# Nanobody swaps against an actinomycete carrier domain

A phenylalanine is the only aromatic residue in this binding site, a largely helical patch that mixes aliphatic side chains with acidic groups and a serine. The site belongs to a carrier domain-containing protein from Actinomycetes, and the binder is a nanobody. All structures and binding changes here are predictions, and none has been measured.

Target sequence: MMSAQSPEAIIQAHWCDVLGVEEALPEDGFFELGGHSLLAIELLERIESELGIEIPADVLFVEGTLSAVLNAAGKAMAQ

Starting nanobody: QVQLVESGGGLVQPGRSLRLSCAASGYIDIIIYMAWYRQAPGKQRELVASILSSGRTRYADSVKGRFTISRDNGKNTVYLQMNSLKPEDTAVYYCNVEGGSYWGQGTQVTVSS

This is the structural model for those sequences.
């Protein structure tokens, strides 16, 4: 029986896929790892589509870390 | 090299309006994200409003219905129309383009009787 992925695991998978990296660590910065504006929008769209939530763009563009994205997703899901 | 020039701040009475502008120059890529943040004394910088190249906007709850963000893509300029100003809006307002290190020097807005 296949277990449902946690929201955290789903986000980590998209982060890795969009950036082309093998590992997603909480302190990692999207733009420091080679991300750019169009990839940032793609990442947010993937997360929002799969989880049915909205993540404010400033979370990624200004804060920029995986932990910031995870925290914002958690808040959006709790409402 | 990217330069951000903010203008439009000032001292006004409650209930009045101000318009801020921020022109971004030296940017060679499509600007996706433009935003206004503010920082009051003793507080952390907070988002006031943001706008994406698609036209999608977001506002802080405290300014919804009073503030309007807009952009002119031909001039790489973002605006903030601030109506019905309150003393609580007193802060230094900062322009941000694409996040990271691209922040303006700030423009002071003071709302006081």
């Amino acid at each position: 029986m296949m277990s449902a992925q946690s929201p955290e695991a789903i986000i980590q998978a998209h982060w890795c896929d969009v950036l082309g990296v093998e590992e997603a660590l909480p302190e990692d910065g999207f733009f420091e790892l080679g991300g750019h504006s169009l990839l940032a929008i793609e990442l947010l769209e993937r997360i929002e589509s799969e989880l049915g939530i909205e993540i404010p763009a400033d979370v990624l563009f200004v804060e920029g870390t995986l932990s910031a994205v995870l925290n914002a997703a958690g808040k959006a899901m709790a409402q | 090299q990217v330069q951000l020039v903010e203008s439009g701040g000032g001292l006004v009475q409650p209930g009045r309006s101000l318009r801020l502008s921020c022109a971004a120059s030296g940017y060679i890529d499509i600007i996706i994200y433009m935003a206004w943040y503010r920082q009051a004394p003793g507080k952390q910088r907070e988002l006031v409003a943001s706008i994406l190249s698609s036209g999608r906007t977001r506002y802080a709850d405290s300014v919804k219905g009073r503030f309007t963000i807009s952009r002119d893509n031909g001039k790489n300029t973002v605006y903030l129309q601030m109506n019905s100003l309150k003393p609580e809006d007193t802060a230094v307002y900062y322009c941000n383009v694409e996040g990271g290190s691209y922040w303006g020097q700030g423009t002071q807005v003071t709302v006081s009787s």

Numbering runs sequentially along each chain, without an antibody scheme. Every swap is in the nanobody, and each mutant is made from the running best and compared with it.

At the start, the binder's CDR1 places Ile32 against the target's Ser37, Ile41 and Phe61, and Tyr33 against its Ala57, Asp58, Phe61 and Val62. In CDR2, Leu52 touches target Ile41, Arg56 forms salt bridges with target Glu48 and Glu54, and Arg58 rests on target Pro56. Glu98 in CDR3 hydrogen-bonds to target Ser37.

## 1. Positions 33 and 99

With phenylalanine in place of Tyr33 and aspartate in place of Gly99, predicted affinity falls. No reliable binding geometry emerges. The first swap removes the hydroxyl from a ring lying against target Asp58, while the second puts a charge where glycine grazes the nonpolar target residues Phe61 and Val62. Either could be responsible, and the starting design remains the running best.

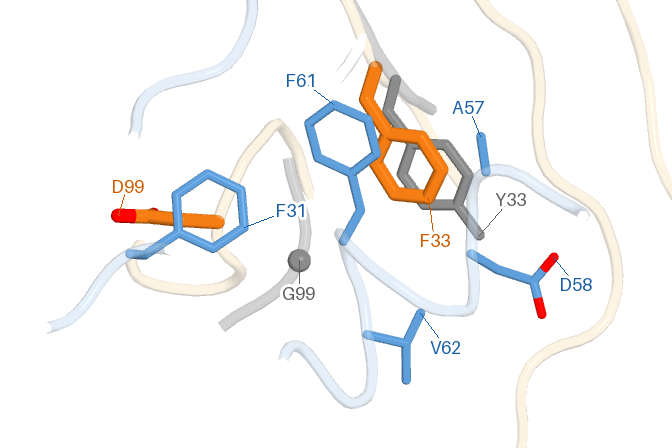
Phenylalanine in place of Tyr33 and aspartate in place of Gly99, with old side chains gray, new ones orange, and target Phe31, Ala57, Asp58, Phe61 and Val62 blue. The close-ups each come from a single predicted structure, whose polar contacts are dashed; the description keeps to bonds found in a majority of the models.

## 2. Positions 33 and 101

With tryptophan in place of Tyr33 and glutamine in place of Ser101, predicted affinity rises sharply. Tryptophan keeps the packing against target Asp58, Phe61 and Val62, gives up Ala57, and adds a hydrogen bond to Asp58. An indole suits such a border, offering a broad nonpolar face and an NH donor.

Nearby, binder Leu47 now touches target Asp58, Ser50 hydrogen-bonds to it, and Leu52 meets target Ala57. The binder's Ile32 loses Phe61, and its Arg56 loses Glu48. CDR3 position 101 makes no lasting contact in either form, so tryptophan is the likelier cause, though it is not tested alone. Both swaps enter the running best.

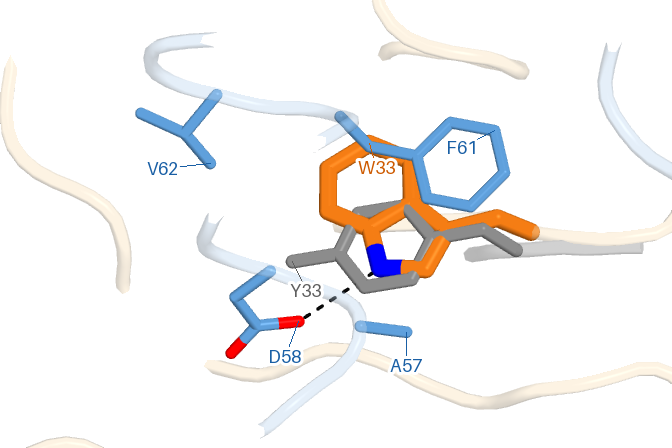
Tryptophan in place of Tyr33, beside target Ala57, Asp58, Phe61 and Val62.

## 3. Positions 58 and 99

Tyrosine in place of Arg58, together with aspartate in place of Gly99, is expected to hurt badly. In the running best, binder Arg58 both rests on target Pro56 and forms a salt bridge with target Asp58. Tyrosine cannot supply that charge, and aspartate again lands near target Phe61. The mutant has no dependable pose and is dropped.

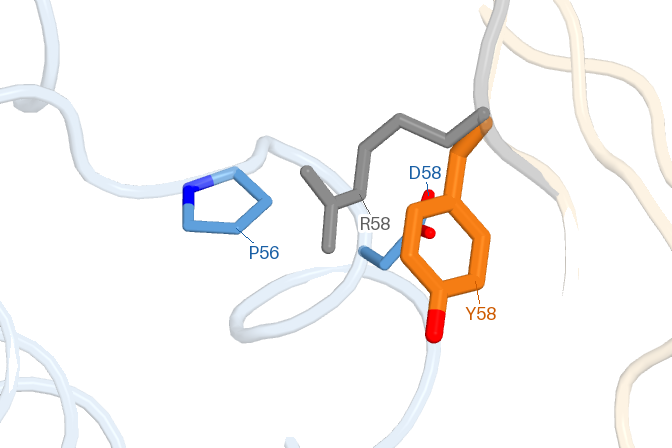
Tyrosine in place of Arg58, overlaid on the earlier design's pose with target Pro56 and Asp58.

## 4. Positions 33 and 58

The modelled interface deteriorates severely with leucine in place of Trp33 and lysine in place of Arg58. Both positions contact target Asp58. Leucine has neither the indole's breadth nor its donor, while lysine keeps the charge but lacks arginine's flat, multi-donor tip. With no credible complex to inspect, these explanations remain inferences.

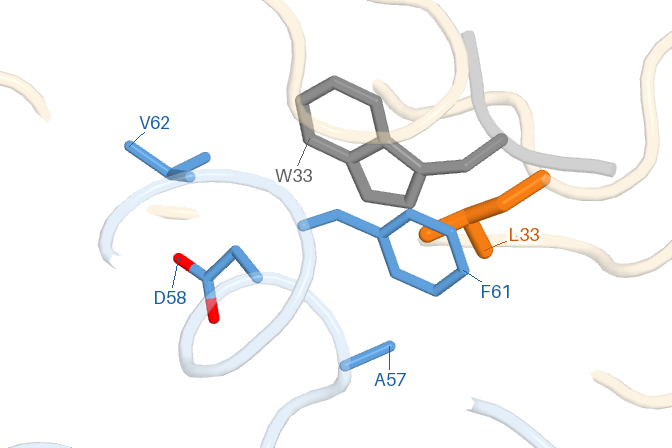
Leucine in place of Trp33, beside target Ala57, Asp58, Phe61 and Val62.

## 5. Positions 32 and 58

Glutamine in place of Ile32 and tyrosine in place of Arg58 send predicted affinity far down. Isoleucine lies against target Ser37, Leu38 and Ile41, a mostly nonpolar surface that probably offers an amide little. The salt bridge to target Asp58 is removed as well, and the binder's placement becomes uncertain.

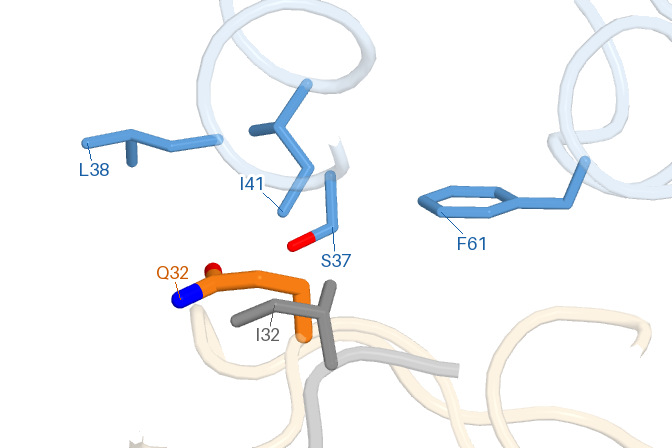
Glutamine in place of Ile32, beside target Ser37, Leu38, Ile41 and Phe61.

## 6. Positions 58 and 98

Predicted affinity falls steeply with tyrosine in place of Arg58 and valine in place of Glu98. The glutamate hydrogen-bonds to target Ser37 and leans on Phe61; valine's side chain cannot make that bond. No trustworthy pose remains. Tyrosine at 58 has now accompanied large losses with different partners, which makes it a suspect and leaves valine's share unclear.

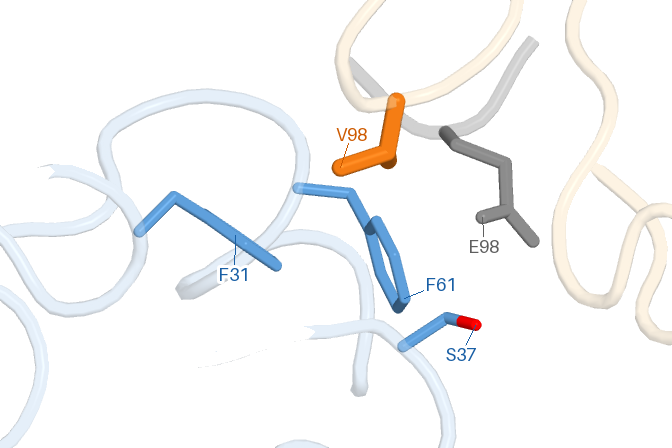
Valine in place of Glu98, overlaid on the earlier design's pose with target Phe31, Ser37 and Phe61.

## 7. Positions 33 and 58

Tyrosine in place of Trp33, with asparagine in place of Arg58, is expected to hurt. Tyrosine resumes its original packing but lacks tryptophan's hydrogen bond to target Asp58. Asparagine hydrogen-bonds to that aspartate, without arginine's salt bridge or its contact with target Pro56.

Binder Leu52 regains target Ile41, and Arg56 regains its Glu48 bridge and Glu54 packing, while Glu98 loses Phe61. A pose therefore survives without arginine at 58, but the recovered contacts apparently do not offset the weaker hold on target Asp58. The running best stands.

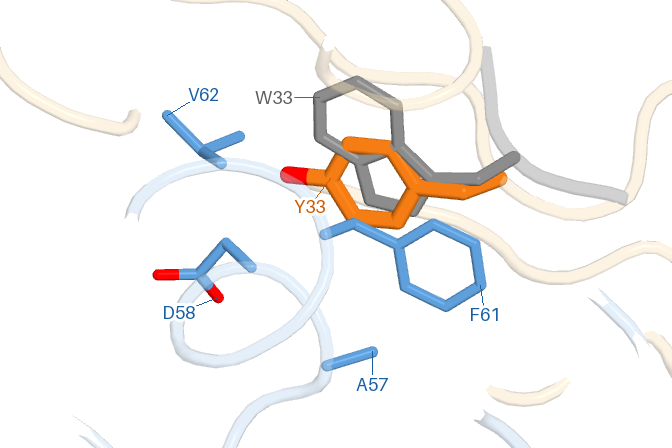
Tyrosine in place of Trp33, beside target Ala57, Asp58, Phe61 and Val62.

## 8. Positions 33 and 56

With aspartate in place of Trp33 and histidine in place of Arg56, the modelled interface deteriorates drastically. Aspartate removes the ring from target Phe61 and Val62 and brings a like charge toward Asp58. Histidine, usually neutral, is a poor substitute in the salt bridge to target Glu54. Both changes plausibly contribute to the lack of a settled pose.

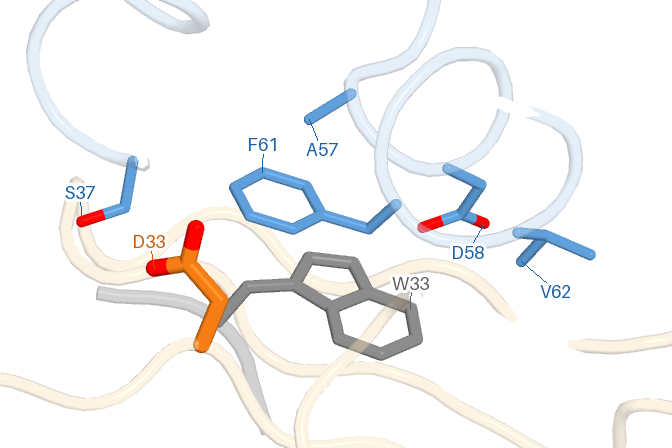
Aspartate in place of Trp33, overlaid on the earlier design's pose with target Ser37, Ala57, Asp58, Phe61 and Val62.

## 9. Positions 32 and 58

Tyrosine in place of Ile32 and lysine in place of Arg58 are expected to hurt greatly. A phenol may be too bulky for isoleucine's spot against target Ser37, Leu38 and Ile41, and lysine may engage target Asp58 less well. The complex is too uncertain to distinguish these possibilities.

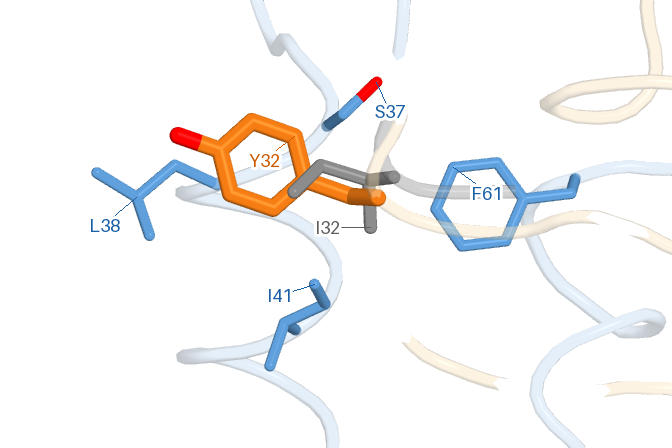
Tyrosine in place of Ile32, beside target Ser37, Leu38, Ile41 and Phe61.

## 10. Positions 50, 52, 58 and 98

This mutant has alanine in place of Ser50, methionine in place of Leu52, alanine in place of Arg58 and phenylalanine in place of Glu98, and its predicted affinity plunges. It strips out polar partners of target Asp58 and Ser37 while altering the side chain against target Ala57. No convincing pose results, suggesting that these nonpolar groups do not make up for the lost bonds.

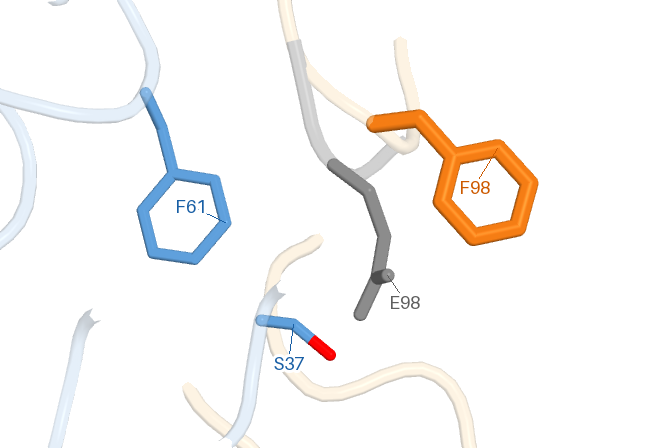
Phenylalanine in place of Glu98, overlaid on the earlier design's pose with target Ser37 and Phe61.

## 11. Positions 32 and 58

Given phenylalanine in place of Ile32 and lysine in place of Arg58, predicted affinity drops heavily. As with tyrosine at 32, the binder finds no reliable placement, so omitting the hydroxyl is no remedy. A ring may fit poorly against target Leu38 and Ile41, but both aromatic mutants also carry lysine at 58, which could explain the losses itself.

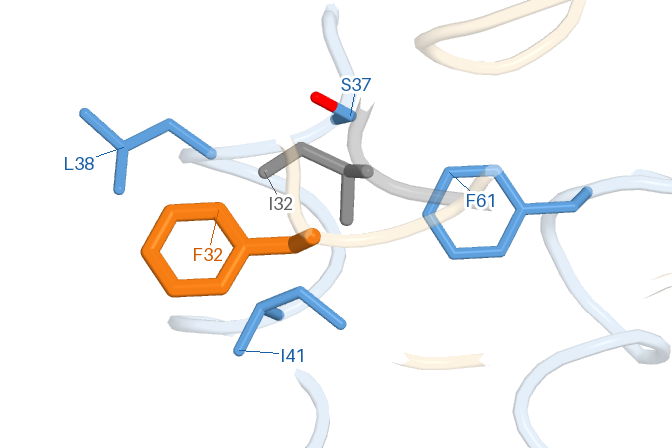
Phenylalanine in place of Ile32, beside target Ser37, Leu38, Ile41 and Phe61.

## 12. Positions 56 and 57

The modelled interface improves with lysine in place of Arg56 and alanine in place of Thr57. Lysine preserves the salt bridge to target Glu54, suggesting that either cation serves here. Binder position 57 has no persistent contact before or after, and Glu98 loses its packing against target Phe61. These contacts do not explain the gain. Both swaps join the running best.

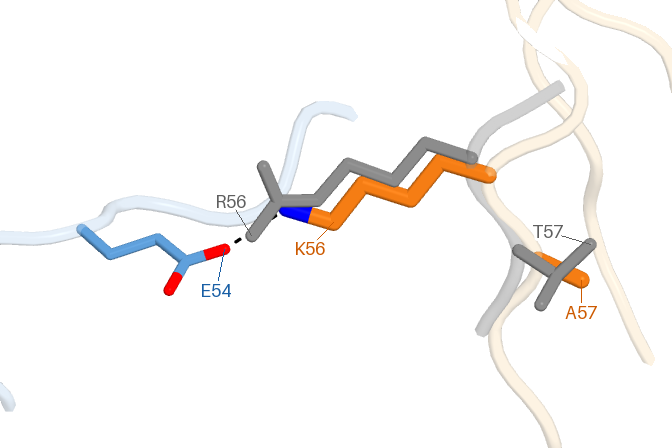
Lysine in place of Arg56 and alanine in place of Thr57, with target Glu54.

## 13. Positions 58 and 98

Tryptophan in place of Arg58 and leucine in place of Glu98 lower predicted affinity by a wide margin. The indole could in principle cover target Pro56, but it cannot form a salt bridge with Asp58. Leucine forfeits the hydrogen bond to target Ser37. The mutant yields no dependable complex and is set aside.

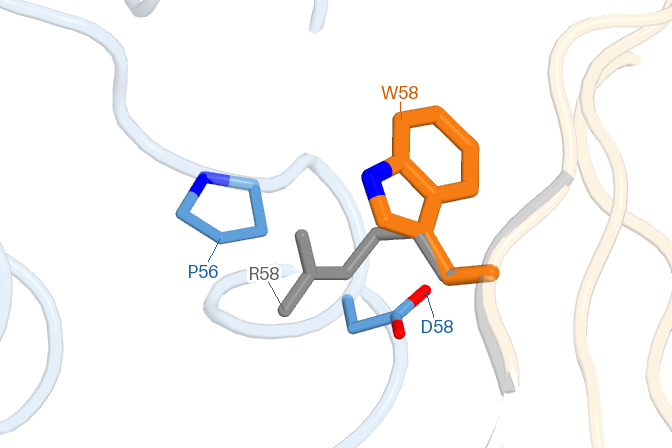
Tryptophan in place of Arg58, overlaid on the earlier design's pose with target Pro56 and Asp58.

## 14. Positions 29, 30, 54 and 98

With glycine in place of Asp29, glutamate in place of Ile30, asparagine in place of Ser54 and aspartate in place of Glu98, predicted affinity rises. The first three positions, in CDR1 and CDR2, make no sustained target contact in either form. Aspartate keeps the hydrogen bond to target Ser37 and now packs against it too. The shorter acid may fit more snugly, although indirect effects from the other swaps cannot be excluded. All four carry into the running best.

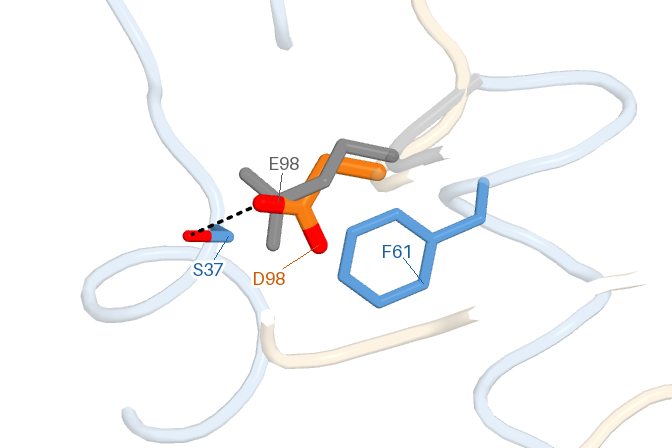
Aspartate in place of Glu98, beside target Ser37 and Phe61.

## 15. Positions 58 and 98

Serine in place of Arg58 and serine in place of Asp98 are expected to hurt severely. Serine can hydrogen-bond, but it is short and uncharged. It probably replaces neither arginine's reach to target Pro56 and Asp58 nor the carboxylate at target Ser37, and the pose becomes unreliable.

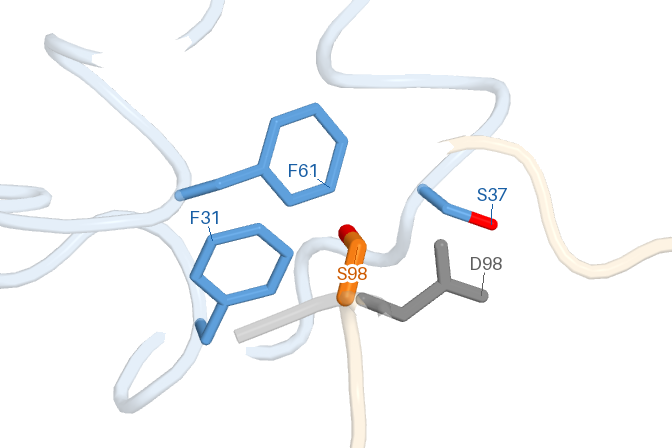
Serine in place of Asp98, overlaid on the earlier design's pose with target Phe31, Ser37 and Phe61.

## 16. Positions 50, 52, 98 and 99

The modelled interface deteriorates markedly with tryptophan in place of Ser50, isoleucine in place of Leu52, valine in place of Asp98 and asparagine in place of Gly99. Tryptophan may crowd target Asp58 where a small hydroxyl bonds to it, and valine removes the acceptor for target Ser37. The other swaps change the shapes facing target Ala57 and Phe61. Arg58 is retained, yet no credible pose is found.

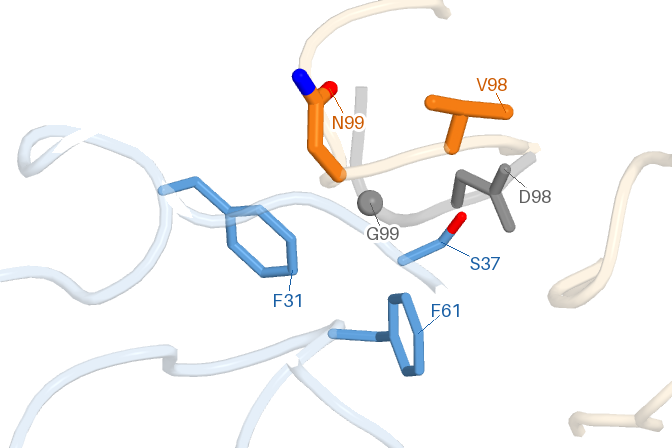
Asparagine in place of Gly99 and valine in place of Asp98, overlaid on the earlier design's pose with target Phe31, Ser37 and Phe61.

## 17. Positions 32 and 99

With valine in place of Ile32 and asparagine in place of Gly99, predicted affinity falls. Valine still meets target Ser37, Leu38 and Ile41, though with one carbon fewer it may fill the space less well. Asparagine touches target Phe31, whereas glycine only brushes Phe61. That new contact brings no net benefit, and the running best is unchanged.

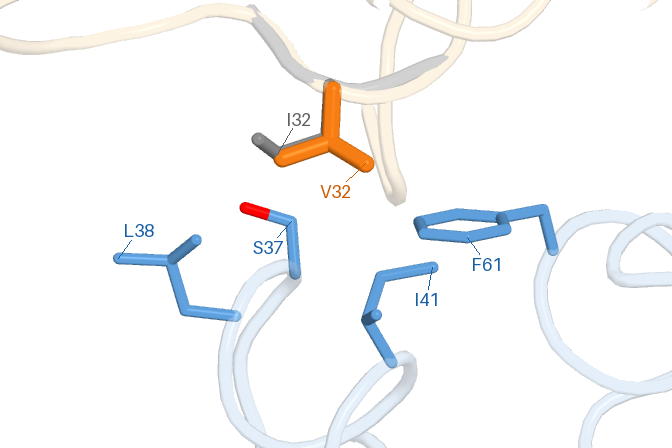
Valine in place of Ile32, beside target Ser37, Leu38, Ile41 and Phe61.

## 18. Positions 33, 50, 98 and 99

Methionine in place of Trp33, alanine in place of Ser50, serine in place of Asp98 and tyrosine in place of Gly99 are expected to hurt a great deal. The binder moves to another surface, abandoning these positions' bonds to target Asp58 and Ser37.

Methionine touches target Pro26 and makes a backbone hydrogen bond to Glu8, which the new serine also binds; alanine has no stable partner. Tyrosine lies among target Glu8, Gln12, Ala24, Leu25, Pro26, Leu66 and Leu70, with hydrogen bonds to Ala24 and Ser67 that involve backbone atoms. Extensive contacts around one residue do not guarantee a better predicted interface, and this mutant is dropped.

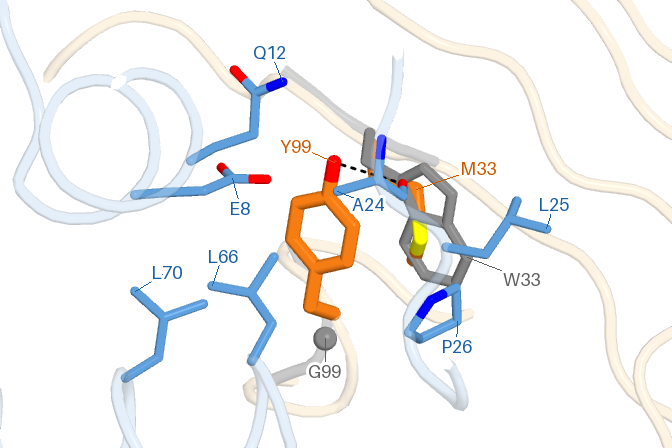
Tyrosine in place of Gly99 and methionine in place of Trp33, with the old binder overlaid on the new pose beside target Glu8, Gln12, Ala24, Leu25, Pro26, Leu66 and Leu70.

## The best design

Mutant 14, which also carries the swaps from mutants 2 and 12, is best overall. Its predicted affinity is far above the start's, and its interface is modelled with confidence.

Final nanobody: QVQLVESGGGLVQPGRSLRLSCAASGYIGEIIWMAWYRQAPGKQRELVASILSNGKARYADSVKGRFTISRDNGKNTVYLQMNSLKPEDTAVYYCNVDGGQYWGQGTQVTVSS

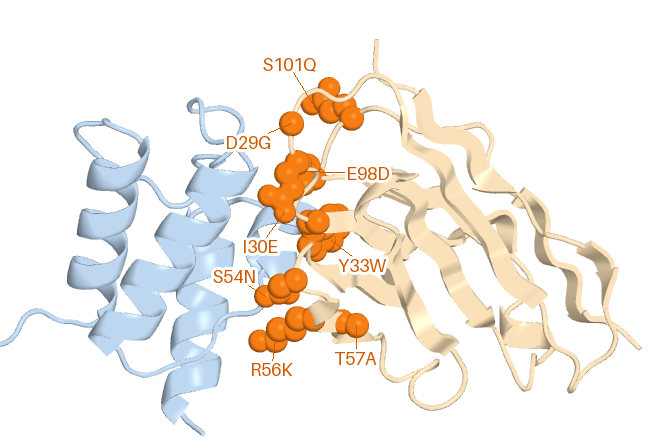
The whole final complex, with the target pale blue, the binder pale orange and side chains that differ from the start as orange spheres.

## What this target wants

The predictions favor a binder organized around target Asp58. Tryptophan at binder position 33 hydrogen-bonds to it while covering Phe61 and Val62, serine at 50 adds a small donor, and arginine at 58 supplies a salt bridge while resting on Pro56. Framework Leu47 packs against target Asp58 and Val62, and Leu52 against target Ala57.

Around this core, they favor isoleucine at 32 for the target's Ser37, Leu38 and Ile41, a cation such as lysine at 56 for its Glu54, and an acid, probably aspartate, at 98 for its Ser37.

They argue against replacing Arg58, even with lysine, shrinking Trp33, putting rings or an amide at 32, removing the carboxylate at 98, or adding a side chain at Gly99. Every such swap comes with at least one other, so these cautions rest on patterns across mutants rather than on isolated effects.